User: An arginine on a β-strand stands out at this site on the single-stranded DNA-binding protein from Hymenobacter, and a nanobody is modelled against it.

Target sequence: MHQLILTGFLGKDAQVRDAQGAKAIGFSVAVNETFKKAGEKVEQTTWYDCTIWRKEGQTGIAEYLKEGQQVMIQGRPKPGGYKNAQGEFVPTIEVRVTSIELLGRKAGTKAETEKAGAFTEDDDNDLPF

Starting nanobody: DVQLVESGGGLVQPGGSLRLSCAASGRTFSTYATGWFRQAPGKAREFVVAIKKDGGTEDAVSLEGRFTISRDNAKNTVYLQINSLRPEDTAVYYCASALEDFTNWLLFERGAQYWGQGTLVTVSS

Structure prediction before any mutation:
């Protein structure tokens, strides 16, 4: 088993795309950390590039995945990266999401579907109902 | 040293159609994943459609299938066919290419090594 668990905030609204009949909900999650290094406060942000795979008609959670939404994600990590405009390699972490939970919300989250994982167990995004 | 040049933008009426072209120099499109993105004034750039190296295509669900990508390897050109144009389709359209197929198009957008300058499409009556 190869599993990652994190909490963080969406950087911008999720986008739903059609990939040859399957639906993919794509979004990025920022994980912010603060610690001391040599006596100085240091802030670090790690970005995770997340994809939720769904069937037709099962993408309703995307309406709640807006910029600034806090989530808890579980999924399968994959290393990735790209070259930036300066030619430098920028490492990234891709996540195939198996479980998602909306955090910090009061109204509306209980009405969302309790199924989030594509082709895995139904424990992701299990809202309180 | 690859250059991508978009063309075909212009002023069109609502309900019309338009075909954009993305011509590449220096490399063949058959070895690259290619995508189209667009940016309306004051808005974030968004994914439109892409064609993978194997020819499979993906499109944004919000665009309701009105946007179709195709590739002509003999002309080393990728096309974007836009049908049933609406005023909200007004944007600068960008072509981008990457050596890797991506499962998350946010990574494609950030990982694409080659971008065109963009071509403006304006939809107004």

How do they meet?

Expert: All structures and outcomes here are computed, and none has been tested experimentally. Numbering is sequential along each chain, without an antibody scheme. That arginine, target R17, forms a salt bridge with binder E58 and lies against F47, V61 and W105. Binder D59 and V61 make backbone hydrogen bonds to target D18 and V16, while CDR3 reaches across target K12, F27, D49 and Y82.

User: Binder T57 in CDR2 grazes target D18, A19 and Q20, and F102 in CDR3 has no steady contact. What do T57D and F102Y do?

Expert: Together they give a predicted loss. Y102 meets target Y82, but the pose shifts, breaking the links from binder E58 to target R17 and binder D59 to target D18. The new aspartate may be repelled by D18.

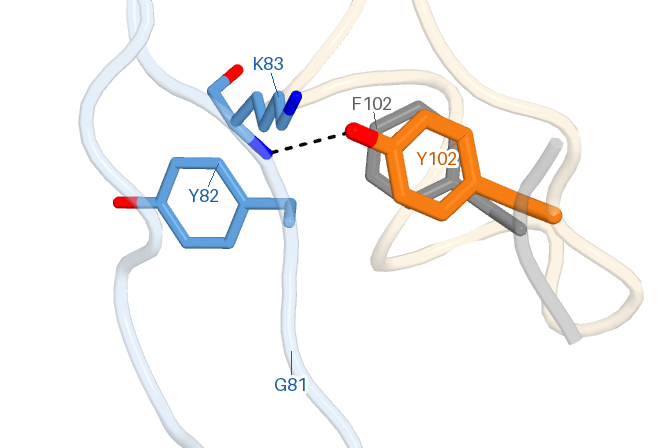
F102Y near target G81, Y82 and K83, with the old side chain gray, the new one orange and target residues blue. In every panel, a dashed line is a polar contact in that particular model; a bond that most other predictions lack is treated as absent in the text.

User: Binder D59 pairs with target D18 through the backbone, L106 rests on target K12, F27 and S28, and R110 contacts target D49 and Y82. What about D59N, L106R and R110F?

Expert: The predicted loss is large, and no reliable pose emerges. Losing the R110 salt bridge to target D49 while placing a positive charge beside target K12 could both contribute.

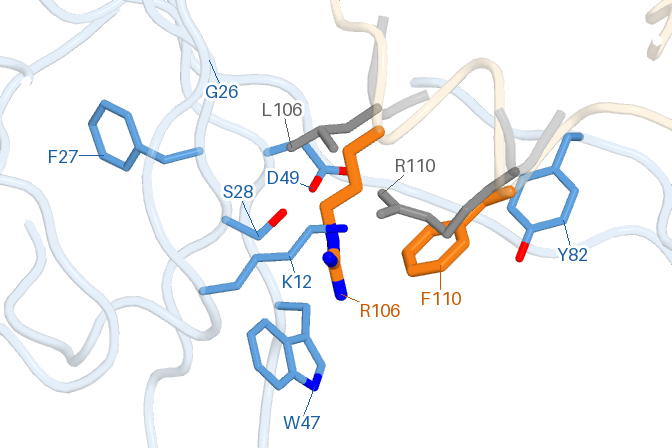
L106R and R110F with target K12, F27, S28, D49 and Y82.

User: Binder G56 brushes target Q20, and N104 hydrogen-bonds to the backbone of target C50. How do G56S and N104V fare?

Expert: This design is computed to be unfavorable. S56 gains a hydrogen bond to target Q20, and V104 lies against target D49. Valine cannot replace the amide's bond to C50, a plausible though unisolated cause.

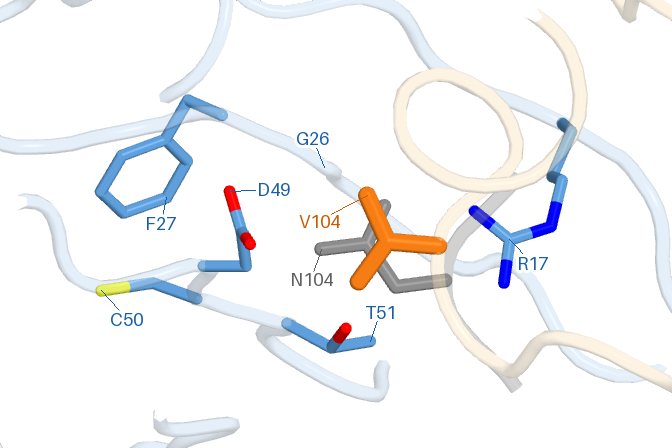
N104V beside target F27, D49 and C50.

User: Binder E58 and W105 both touch target R17, and L107 covers target D49, T92 and E94. What follows from E58K, W105F and L107P?

Expert: A large predicted loss, with no dependable binding mode. Lysine would turn the attraction to target R17 into repulsion, although the other substitutions may share the blame.

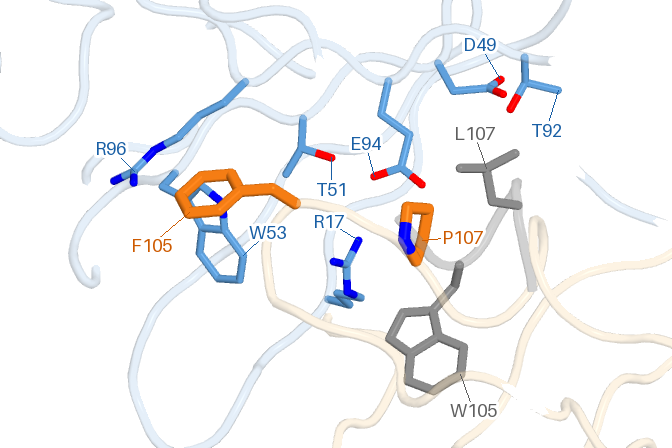
W105F and L107P with target R17, D49, T92 and E94.

User: What about L106D and R110K, at the leucine beside target K12 and the arginine paired with target D49?

Expert: The prediction is essentially unchanged. D106 forms a salt bridge with target K12 but leaves F27 and S28. K110 keeps target Y82 and loses the bridge to D49. One charge pair may compensate for the other.

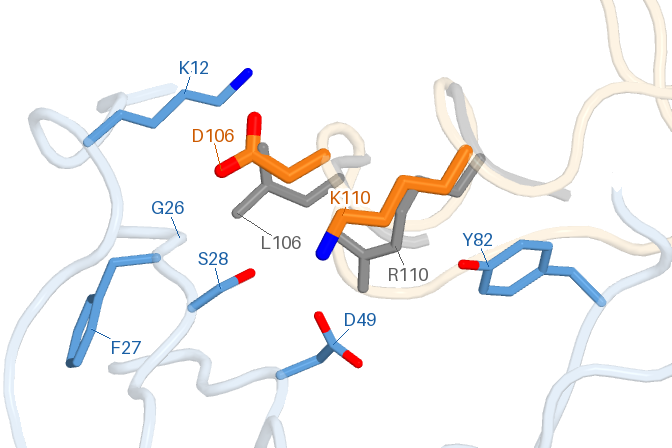
L106D and R110K near target K12, D49 and Y82.

User: And L107A alone, trimming the side chain over target D49, T92 and E94?

Expert: It is computed to be neutral, so the starting design remains the current lead. A107 touches only target D49, while binder N104 and R110 add hydrogen bonds to the target's F27 backbone and S28. The leucine's bulk seems dispensable.

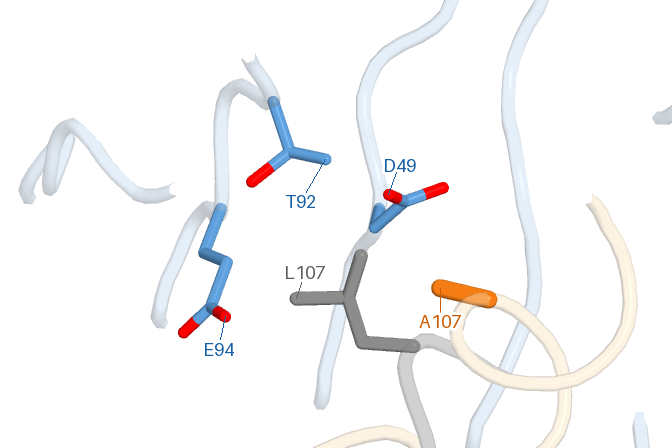
L107A facing target D49, T92 and E94.

User: Suppose T57D, near target D18, is combined with L106I, on target K12, F27 and S28.

Expert: The pair is computed to be strongly unfavorable and yields no trustworthy pose. Both designs carrying T57D have fared poorly, though isoleucine's branching near the backbone might also strain CDR3.

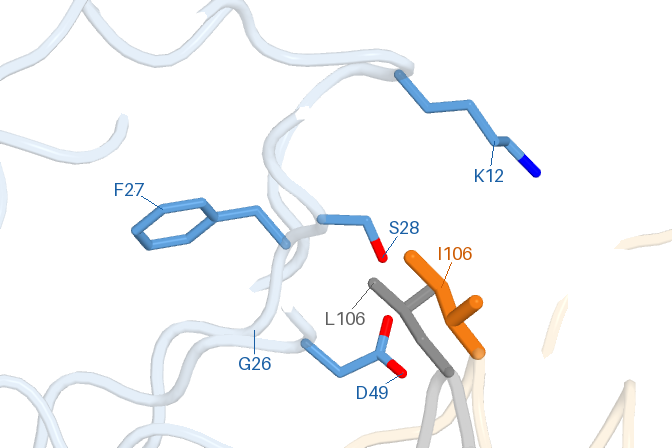
L106I beside target K12, F27 and S28.

User: Binder T57, G111 and Q113 only skim target D18 to Q20, Y82 and K83, respectively. What happens with T57Y, G111Y and Q113E?

Expert: They bring a large predicted loss, and the complex becomes uncertain. Such faint contacts explain little, but two added rings could crowd the interface, or the loop may need glycine's flexibility.

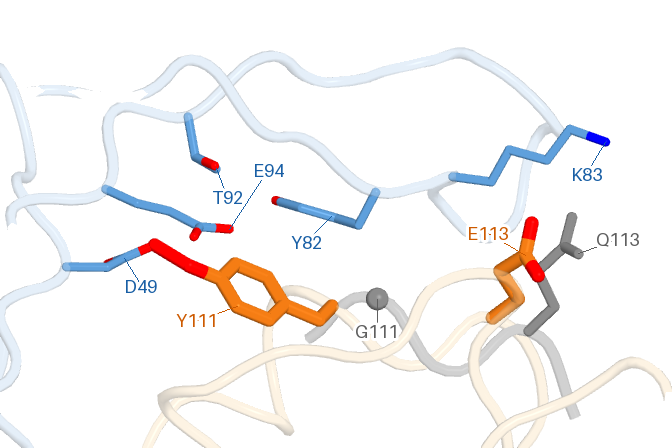
G111Y and Q113E near target Y82 and K83.

User: What does L106K do by itself, where leucine meets target K12, F27 and S28?

Expert: It is computed to be highly unfavorable, leaving no convincing pose. Repulsion from target K12 is the likely reason: the design with arginine here also suffers, whereas the one with aspartate holds level.

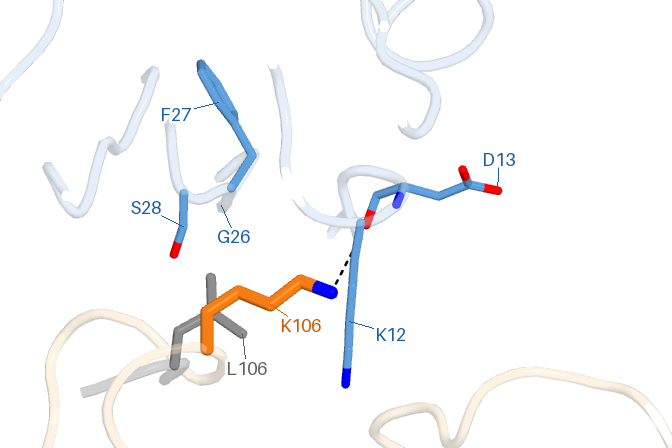
L106K with target K12, F27 and S28.

User: And F102Y alone, where phenylalanine has no lasting contact?

Expert: There is no appreciable predicted change. Y102 again rests on target Y82, without evident benefit. This points to T57D as the source of the loss when the two are paired.

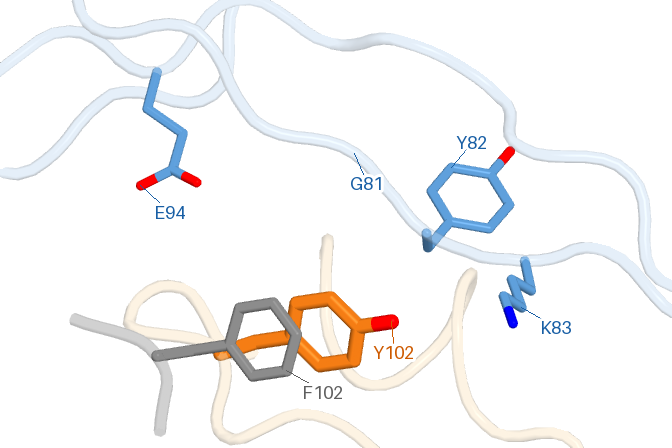
F102Y next to target G81, Y82 and K83.

User: Binder E100 in CDR3 also lacks a steady contact. How does E100Q do?

Expert: It gives a large predicted gain and becomes the current lead. Q100 hydrogen-bonds to the backbone of target G81 and leans on Y82. The shape hardly changes, but an amide can donate a hydrogen bond to a backbone carbonyl, which a charged glutamate cannot. That probably matters, as may removing the charge.

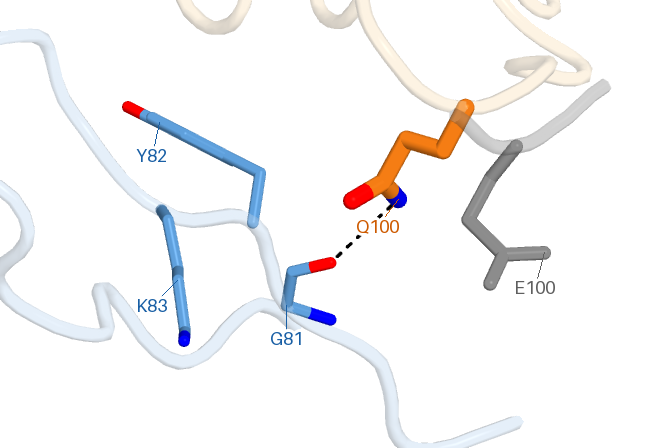
E100Q beside target G81, Y82 and K83.

User: In this lead, binder G56 grazes target Q20, T103 hydrogen-bonds to target R17 and E94, and W105 touches target Q15. What about G56S, T103P and W105P?

Expert: The design is computed to be favorable, and all three carry forward into the current lead. S56 still only brushes target Q20. P103 keeps the backbone bond to target R17 and sits against E94, while P105 lies on R17. Binder N104 gains contact with target G26, though F47 loses its hydrogen bond to target Q15. The prolines may stiffen CDR3 in a suitable shape, but no substitution can be credited alone.

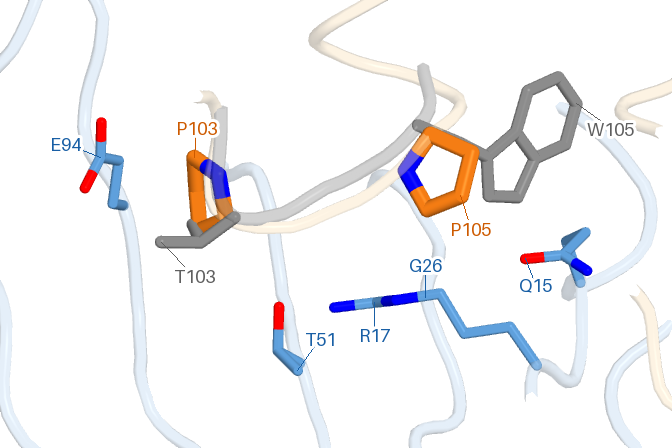
T103P and W105P with target Q15, R17 and E94.

User: Binder Q100 bonds to target G81, E109 pairs with target K12, and G111 skims target Y82 and K83. What comes of Q100A, E109L and G111T?

Expert: A large predicted loss follows, without a credible pose. The design gives up a hydrogen bond, a salt bridge and a flexible glycine, and any of these could matter.

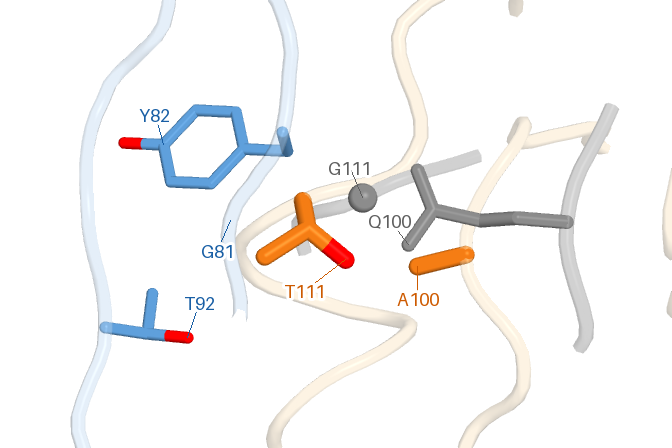
Q100A and G111T near target G81, Y82 and T92.

User: Consider E58R and Q100I, at the binder's partners for target R17 and G81.

Expert: This combination is computed to be very unfavorable, and its placement is unreliable. Arginine would face another arginine, echoing the design with E58K, and isoleucine has no side-chain donor for target G81.

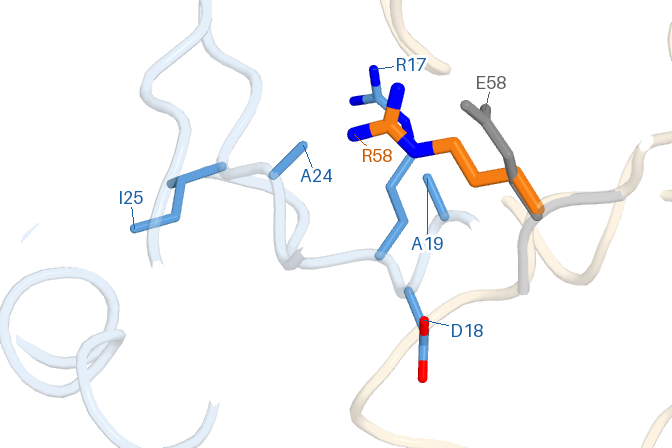
E58R with target R17, D18 and A19.

User: Binder P103 contacts target R17 and E94, and G111 lies lightly against target Y82 and K83. What about P103I and G111D?

Expert: The predicted loss is large, with no well-defined complex. Isoleucine removes proline's constraint on the loop. Every design replacing G111 has also fared badly, suggesting a need for glycine, although each carries other substitutions.

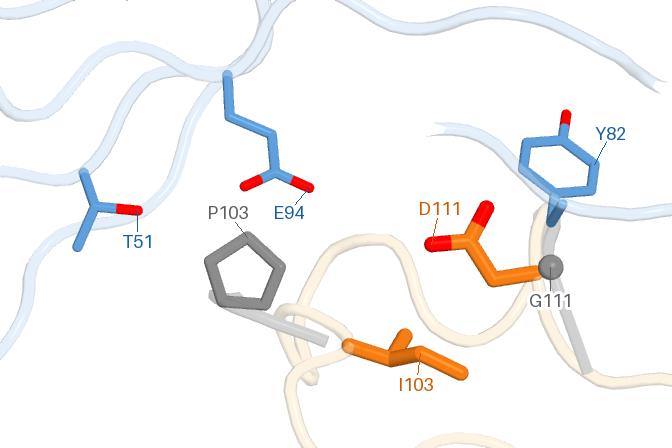
P103I and G111D near target T51, Y82 and E94.

User: Binder K53 in CDR2 has no steady contact, and L107 now touches target D49, Y82 and E94. How do K53R and L107A fare?

Expert: They give a predicted gain and become the current lead. R53 makes no steady contact either, A107 keeps only target D49, and binder N104 adds a bond to the backbone of target F27. Alanine may let the loop settle closer, but L107A is neutral in the starting design, so the contacts leave the credit unclear.

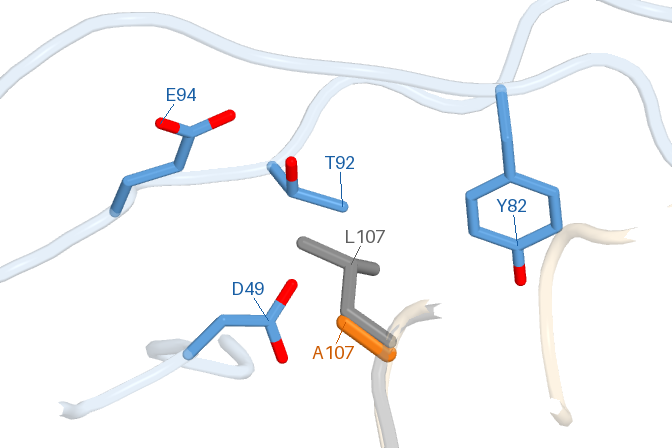
L107A with target D49, Y82, T92 and E94.

User: Which design comes out best overall?

Expert: That one, carrying K53R, G56S, E100Q, T103P, W105P and L107A. It is a large predicted gain over the start, with a confidently modelled interface.

Final nanobody: DVQLVESGGGLVQPGGSLRLSCAASGRTFSTYATGWFRQAPGKAREFVVAIKRDGSTEDAVSLEGRFTISRDNAKNTVYLQINSLRPEDTAVYYCASALQDFPNPLAFERGAQYWGQGTLVTVSS

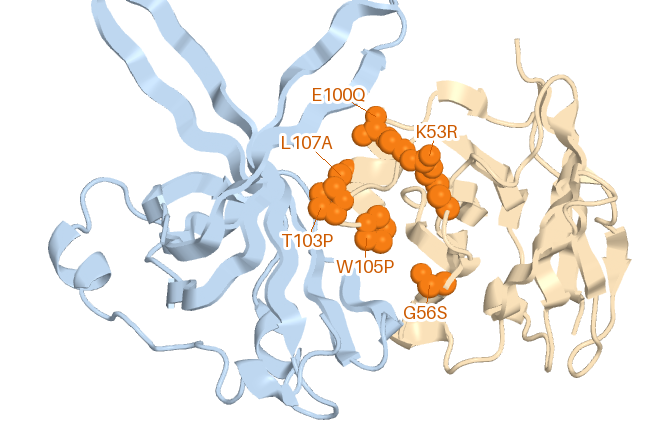
The whole final complex, with the target pale blue, the binder pale orange and side chains that differ from the start as orange spheres.

User: What does this target want from a binder?

Expert: The predictions favor surrounding target R17 with an acidic partner at binder position 58 and nonpolar contacts from F47, V61 and P105, while binder D59 and V61 pair with the target's backbone at D18 and V16.

In CDR3, they favor amides that reach the target's backbone: Q100 for G81, the clearest single gain, and N104 for F27 and C50. Prolines at binder 103 and 105 suit the loop, and alanine suffices at 107. Binder L106 covers target F27, and R110 pairs with target D49 while resting on Y82.

They argue against a positive charge at binder 106, near target K12, and against returning to glutamate at 100. On evidence from combined substitutions, they also discourage aspartate at binder 57, a positive charge at 58, hydrophobic residues at 100 or 104, and replacing G111.